# Side-chain replacements in a nanobody against a RusA family endonuclease

The binder covered a largely nonpolar surface of its target, a RusA family crossover junction endodeoxyribonuclease from Mycobacteriales. This surface comprised a stretch of helix, the loop following it and the exposed edge of a strand near the C-terminus. No binding measurements entered this work, and every structure and outcome was a prediction.

Target sequence: MAAFAAMAGRPIFTGAIDVTLNFVLPRPKSTPKTRTPAATKRPDLDKLERACLDALTNVVFGDDSQVISLTGYKRIAQIGETAGVHIQIEADA

Starting nanobody: QVQLVESGGGLVQAGGSLRLSCAASRSMSNILKIGWYRQAPGKQRELVADITNYGETRYADSVKGRFTIARDNAKNTAYLQMNSLKPEDTAVYYCNALENDGSLYLLWGQGTQVTVSS

Residues were numbered sequentially along each chain, without an antibody numbering scheme. At the start, the binder's CDR1 and CDR2 met the target's helix and loop around Asp54 to Val59, while CDR3 lay against the helix and paired with the strand at Val85 and Ile87. Each design was made from, and compared with, the best one so far, called the parent.

## 1. L32Q

The L32Q replacement in CDR1 was expected to reduce affinity. The binder's Leu32 had packed against target Val59. Glutamine kept that contact and added a hydrogen bond to the backbone of target Ala6, while binder Arg58 came to rest on target Thr57. These gains did not explain the decline, though placing a polar amide against valine may have carried a cost.

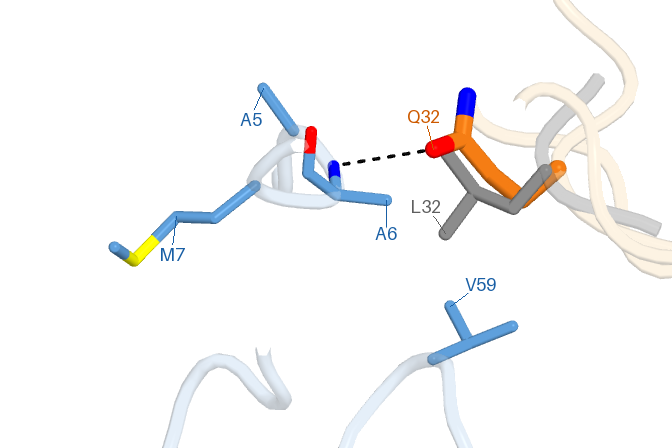
L32Q is shown near target Ala6 and Val59, with the old side chain in gray, the new one in orange and target residues in blue. In every panel, a dashed line is a polar contact in that particular model; the text follows the consensus of the predictions, so the two can differ.

## 2. L32F/Y105R

With L32F in CDR1 and Y105R in CDR3, the design came out far behind in the prediction. In the parent, binder Leu32 rested on target Val59 and binder Tyr105 on target His86, but the variant could not be placed reliably. Extra bulk at 32 or a positive charge at 105 could have been responsible.

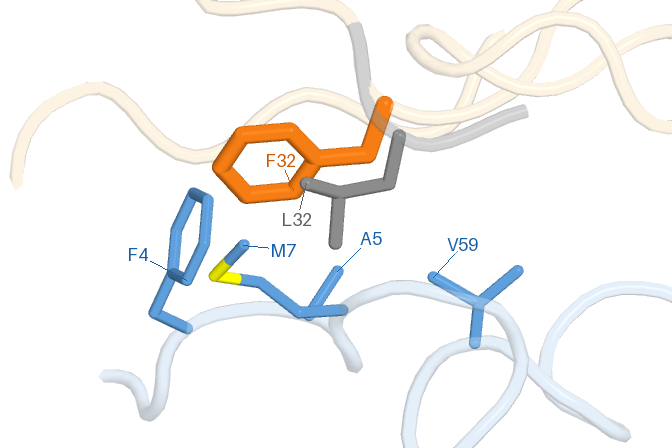
The L32F replacement is shown with target Phe4, Ala5, Met7 and Val59.

## 3. L32K

For L32K alone, the predicted effect was strongly negative. No dependable binding geometry remained where leucine had met target Val59. Together with the glutamine result, this suggested that the site preferred a nonpolar side chain and tolerated a positive charge even less than an amide.

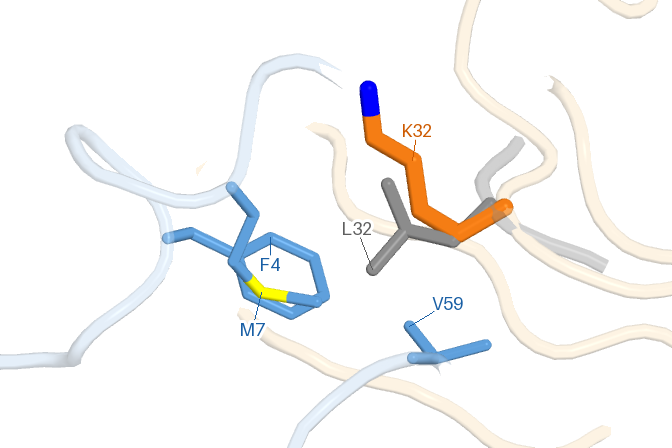
L32K appears beside target Phe4, Met7 and Val59.

## 4. K33S/L106I

K33S/L106I was expected to hurt greatly, and its placement on the target was uncertain. Binder Lys33 in CDR1 had hydrogen-bonded to the backbone of target Ala55 and Thr57 and leaned on Val59, a reach that serine lacks. Binder Leu106 in CDR3 had packed against target Cys52, Ala55 and Val85 and made a backbone hydrogen bond with Val85. Isoleucine branches closer to the backbone and might have fitted poorly, but the two effects could not be separated.

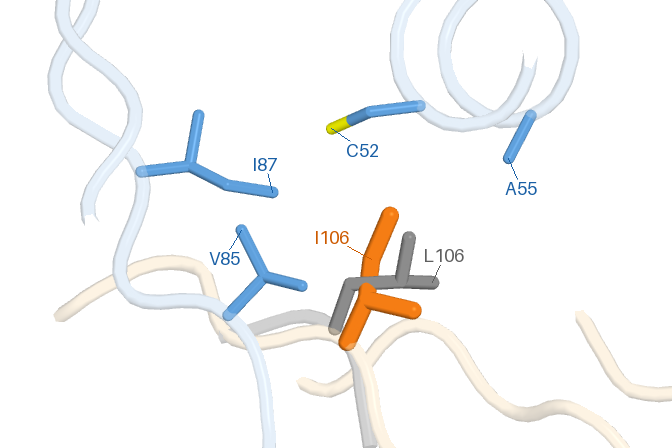
L106I is drawn among target Cys52, Ala55, Val85 and Ile87.

## 5. Y54K

Y54K, in CDR2, was inferior to the parent by the score. The binder's Tyr54 had formed a hydrogen bond with the backbone of target Asn58, and the lysine variant had no trustworthy pose. Lysine can also donate hydrogen bonds, so the rigid, uncharged ring may have mattered for positioning the donor.

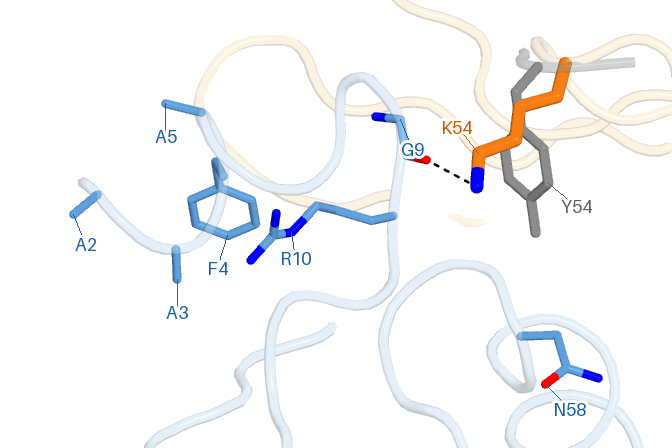
Y54K is shown with target Asn58 and N-terminal residues including Phe4, Gly9 and Arg10.

## 6. Y105G/L106A

The paired CDR3 replacements Y105G/L106A were expected to reduce affinity sharply, and no convincing complex emerged. They removed the ring that had covered target His86 and most of the side chain lying between target Cys52, Ala55 and Val85. Lost packing was a likely cause, perhaps compounded by the flexibility of glycine.

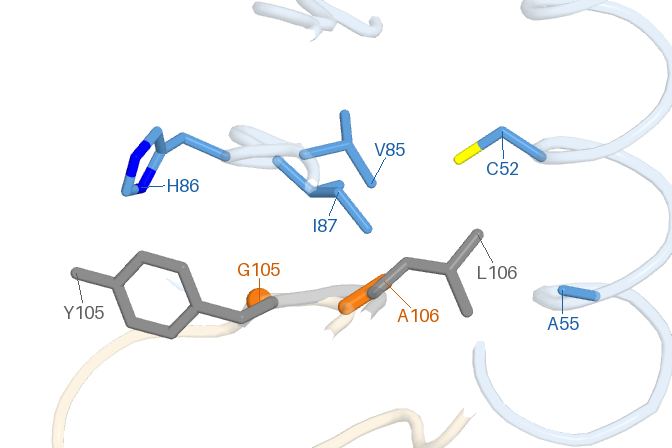
Y105G and L106A are shown against target Cys52, Ala55, Val85, His86 and Ile87.

## 7. L106T

L106T came out far behind the parent in the prediction. The binder's position became uncertain once leucine no longer bridged the target's helix and strand. Threonine is shorter, branched at the beta carbon and partly polar, and any of these traits could have suited the nonpolar space by target Cys52 and Val85 badly.

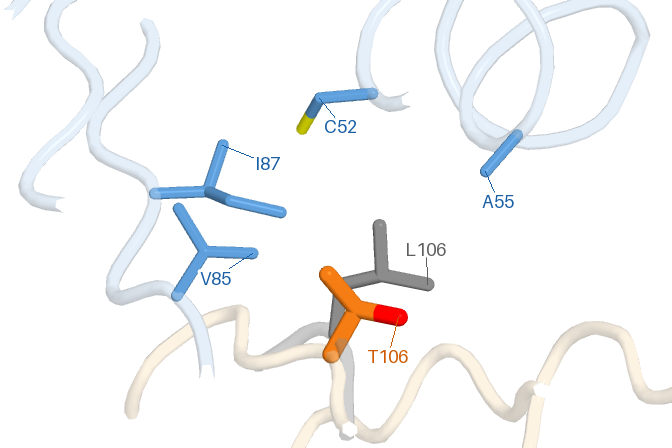
L106T is drawn with target Cys52, Ala55, Val85 and Ile87.

## 8. L106N

The predicted effect of L106N was heavily negative, again without a reliable pose. Asparagine resembles leucine in shape, but the side chains of target Cys52, Ala55 and Val85 offered little to satisfy an amide. This pointed to a need for nonpolar character at binder position 106.

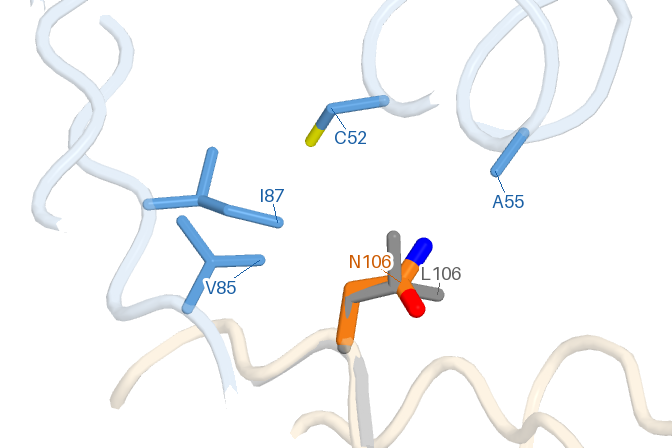
L106N appears among target Cys52, Ala55, Val85 and Ile87.

## 9. S103E

The S103E replacement in CDR3 was expected to enhance affinity. The binder's Ser103 had made no persistent contact, whereas glutamate reached target His86, packing against it and forming a hydrogen bond. A carboxylate is a good acceptor for a histidine ring, and the longer side chain probably put an idle position to use. This design became the parent.

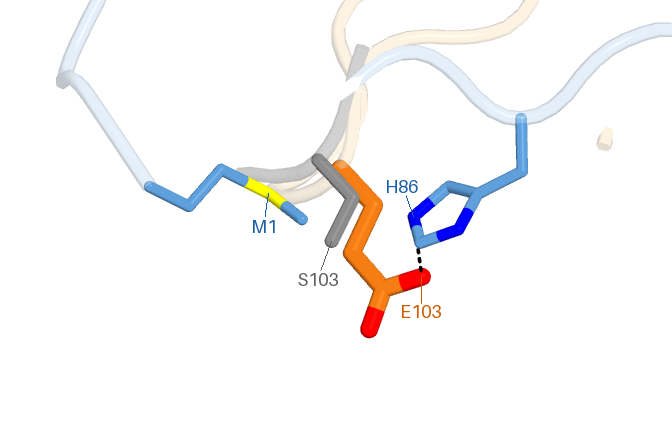
S103E is shown with target Met1 and His86.

## 10. N100L

N100L, also in CDR3, left the prediction essentially unchanged. Binder Asn100 had rested on target Phe4, while leucine only grazed target Met7 and Arg10. Elsewhere, binder Tyr54 gained packing on target Ala6, and binder Leu104 on target Ile89. The gains and losses may have cancelled, and the parent was retained.

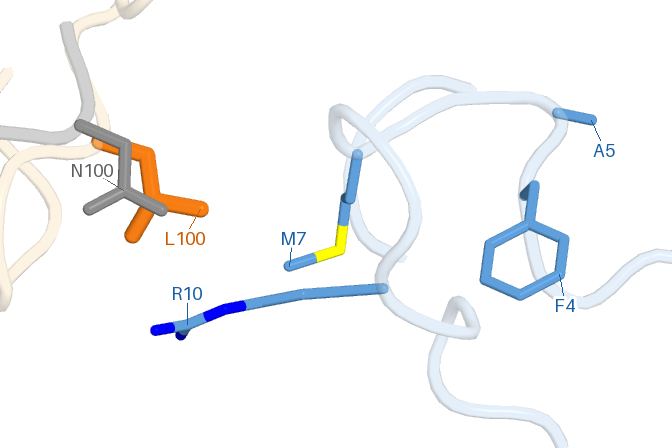
N100L is drawn near target Phe4, Ala5, Met7 and Arg10.

## 11. Y105W

With Y105W, the design came out ahead in the prediction. Tyrosine had packed only on target His86, but tryptophan also covered target Val24, Gly84 and Val85. Glycine leaves the face of a strand open, which plausibly let a largely nonpolar ring lie close against it. Trp105 joined Glu103 in the new parent.

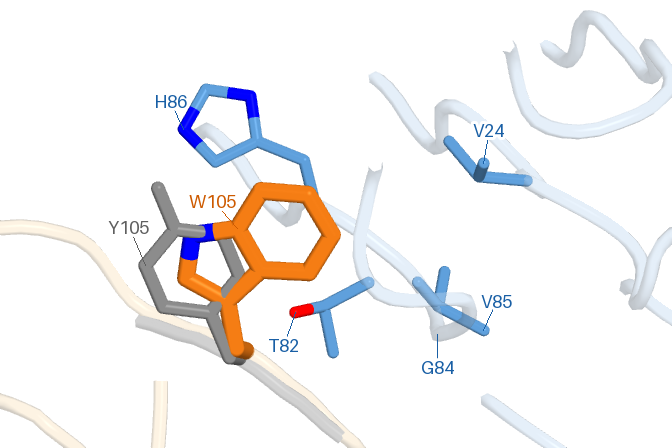
Y105W is shown with target Val24, Thr82, Gly84, Val85 and His86.

## 12. Y54L/L104E

Y54L/L104E was far inferior by the score and yielded no credible binding arrangement. Binder Tyr54 had touched target Gly9 and hydrogen-bonded to the Asn58 backbone, a bond that a leucine side chain cannot make. Binder Leu104 in CDR3 had packed on target Phe4 and Ile87 while pairing with the Ile87 backbone. A carboxylate in those nonpolar surroundings was probably costly, though neither replacement was tested alone.

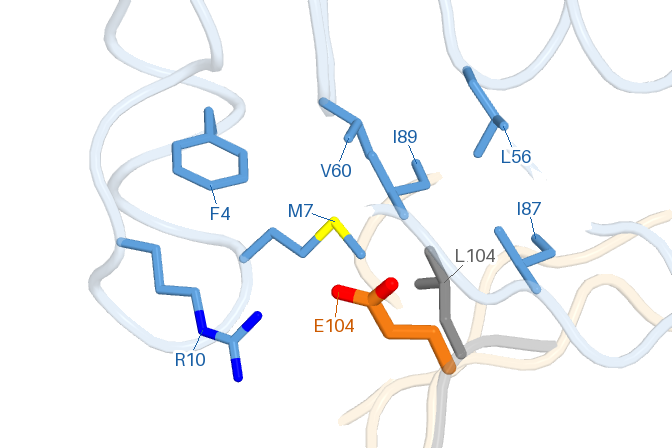
L104E is drawn among target residues including Phe4, Leu56, Val60, Ile87 and Ile89.

## 13. L98I/L106M

Together, the CDR3 replacements L98I/L106M were expected to help. Binder residue 98 moved from packing on target Leu56 and Val59 to packing on Ala55 and Leu56. Binder Met106 gave up leucine's contact with target Ala55 but kept Cys52, Val85 and the backbone hydrogen bond. Binder Asn100 and Leu104 both lost touch with target Phe4.

The contacts alone did not account for the gain. Flexible methionine and branched isoleucine may have shared the helix surface more comfortably, but credit belonged only to the pair. Both were carried into the parent.

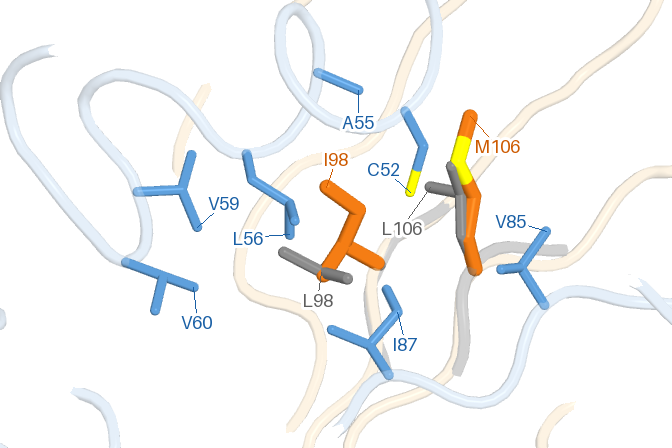
L98I and L106M are shown with target residues including Cys52, Ala55, Leu56, Val59 and Val85.

## 14. W105F

The predicted effect of W105F was about neutral. Phenylalanine preserved tryptophan's packing on target Gly84, Val85 and His86 and also reached Thr82. A single nonpolar ring therefore seemed sufficient to cover this part of the strand. The parent kept Trp105.

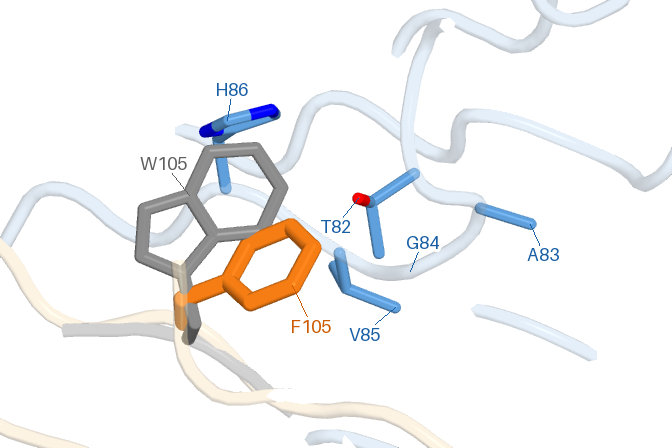
W105F is drawn along the target segment from Thr82 to His86.

## 15. I98D/L107P

Combining I98D and L107P in CDR3 was expected to hurt severely, and the binder could not be positioned with confidence. Aspartate put a charge where binder Ile98 had packed on target Ala55 and Leu56. Binder Leu107 had only brushed target Thr82, Ala83 and Gly84, but proline could have distorted the backbone next to the strand pairing. Either might have caused the loss.

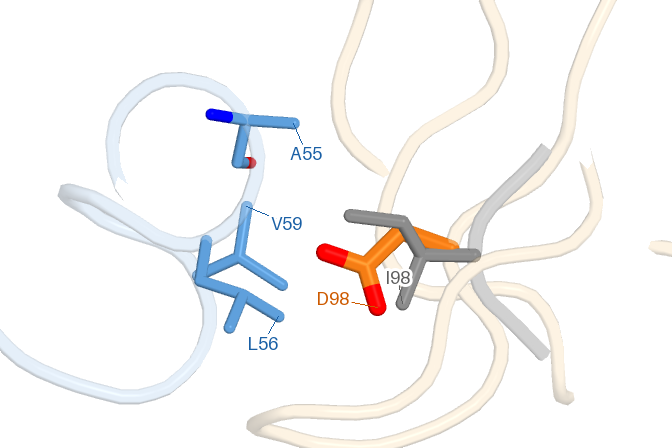
I98D is shown by target Ala55, Leu56 and Val59, with the variant laid onto the earlier design's pose.

## 16. Y54V/M106I

Y54V/M106I fell far behind in the prediction, and the binder shifted on the target. Binder Val54 packed on target Ala8 in place of tyrosine's hydrogen bond to Asn58. Binder Ile106 kept its backbone bond and packing with target Val85, but exchanged Cys52 on the helix for Ile87 on the strand. Isoleucine at 106 had now appeared in two poor designs, although each included a second replacement.

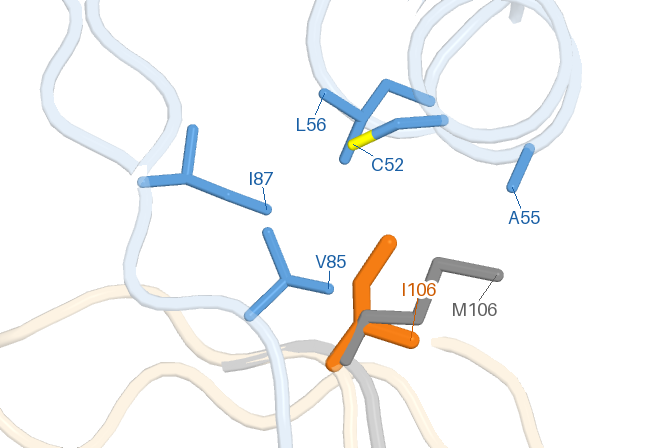
M106I is drawn with target Cys52, Ala55, Leu56, Val85 and Ile87.

## 17. W105Y

The reversion W105Y was expected to reduce affinity. Packing along target Gly84, Val85 and His86 shrank to His86 alone, and binder Glu103 lost its hydrogen bond to that histidine. New contacts from binder Thr52 to target Val59 and from binder Leu104 to target Ile89 did not compensate. Since phenylalanine had been tolerated, tyrosine's hydroxyl was a likelier cause than its ring size. Trp105 stayed.

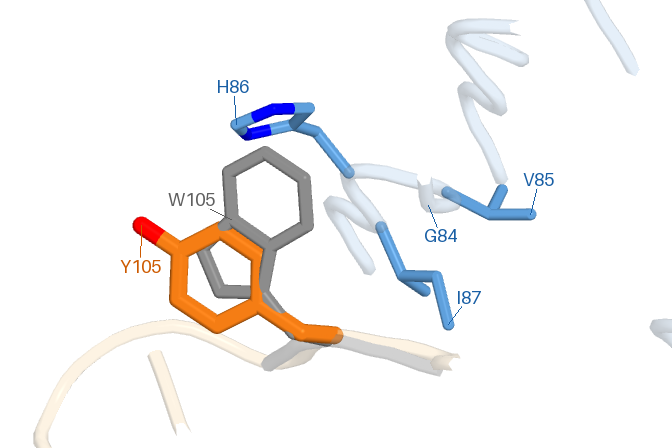
W105Y is shown against target Gly84, Val85, His86 and Ile87.

## 18. L107Y

For L107Y, the predicted effect was negative. Tyrosine packed on target Thr82, where leucine had only skimmed Thr82 to Gly84, and binder Arg58 gained a hydrogen bond to the backbone of target Asp54. The added contacts left the decline unexplained, and the parent kept Leu107.

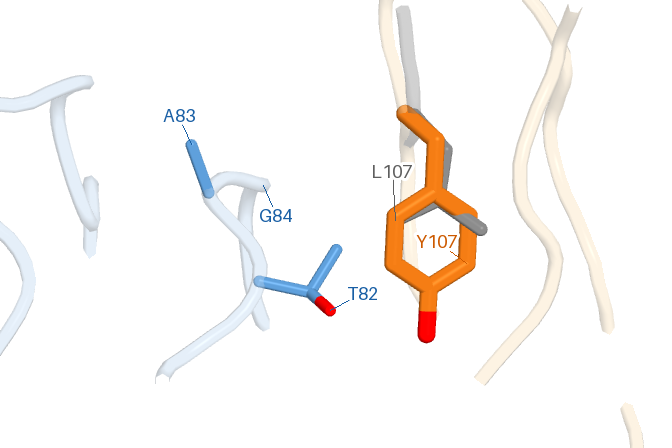
L107Y appears beside target Thr82, Ala83 and Gly84.

## The best design and the target's preferences

Design 13 was the best overall, carrying L98I/S103E/Y105W/L106M, all in CDR3. It came out far ahead of the starting nanobody in the prediction, and its interface was modelled with confidence.

Final nanobody: QVQLVESGGGLVQAGGSLRLSCAASRSMSNILKIGWYRQAPGKQRELVADITNYGETRYADSVKGRFTIARDNAKNTAYLQMNSLKPEDTAVYYCNAIENDGELWMLWGQGTQVTVSS

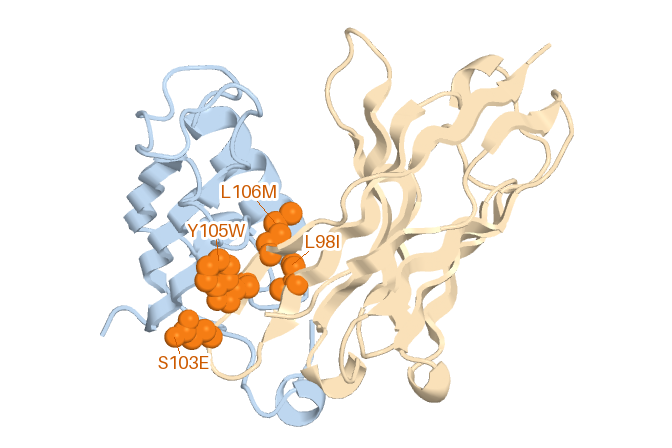
The final complex is shown with the target in pale blue, the binder in pale orange and the side chains that differ from the start as orange spheres.

The predictions favored a CDR3 that paired with the target's strand, through backbone hydrogen bonds from binder 104 to target Ile87 and from binder 106 to target Val85. Around this pairing they favored leucine at 104, glutamate at 103 to engage target His86, and tryptophan or phenylalanine at 105 to cover target Gly84 to His86. Position 106 called for a nonpolar side chain long enough to reach target Cys52. Leucine served, and methionine combined with Ile98 on target Ala55 and Leu56 did better.

At the target's loop, the predictions favored keeping binder Leu32 against Val59, Lys33 bonded to the Ala55 backbone and Tyr54 bonded to the Asn58 backbone, although Lys33 was never replaced alone. They disfavored polar or charged side chains at binder 32, polar ones at 106, lysine at 54 and tyrosine at 105 or 107. Acidic residues at 98 or 104, isoleucine at 106 and proline at 107 were also suspect, but only on the evidence of paired replacements.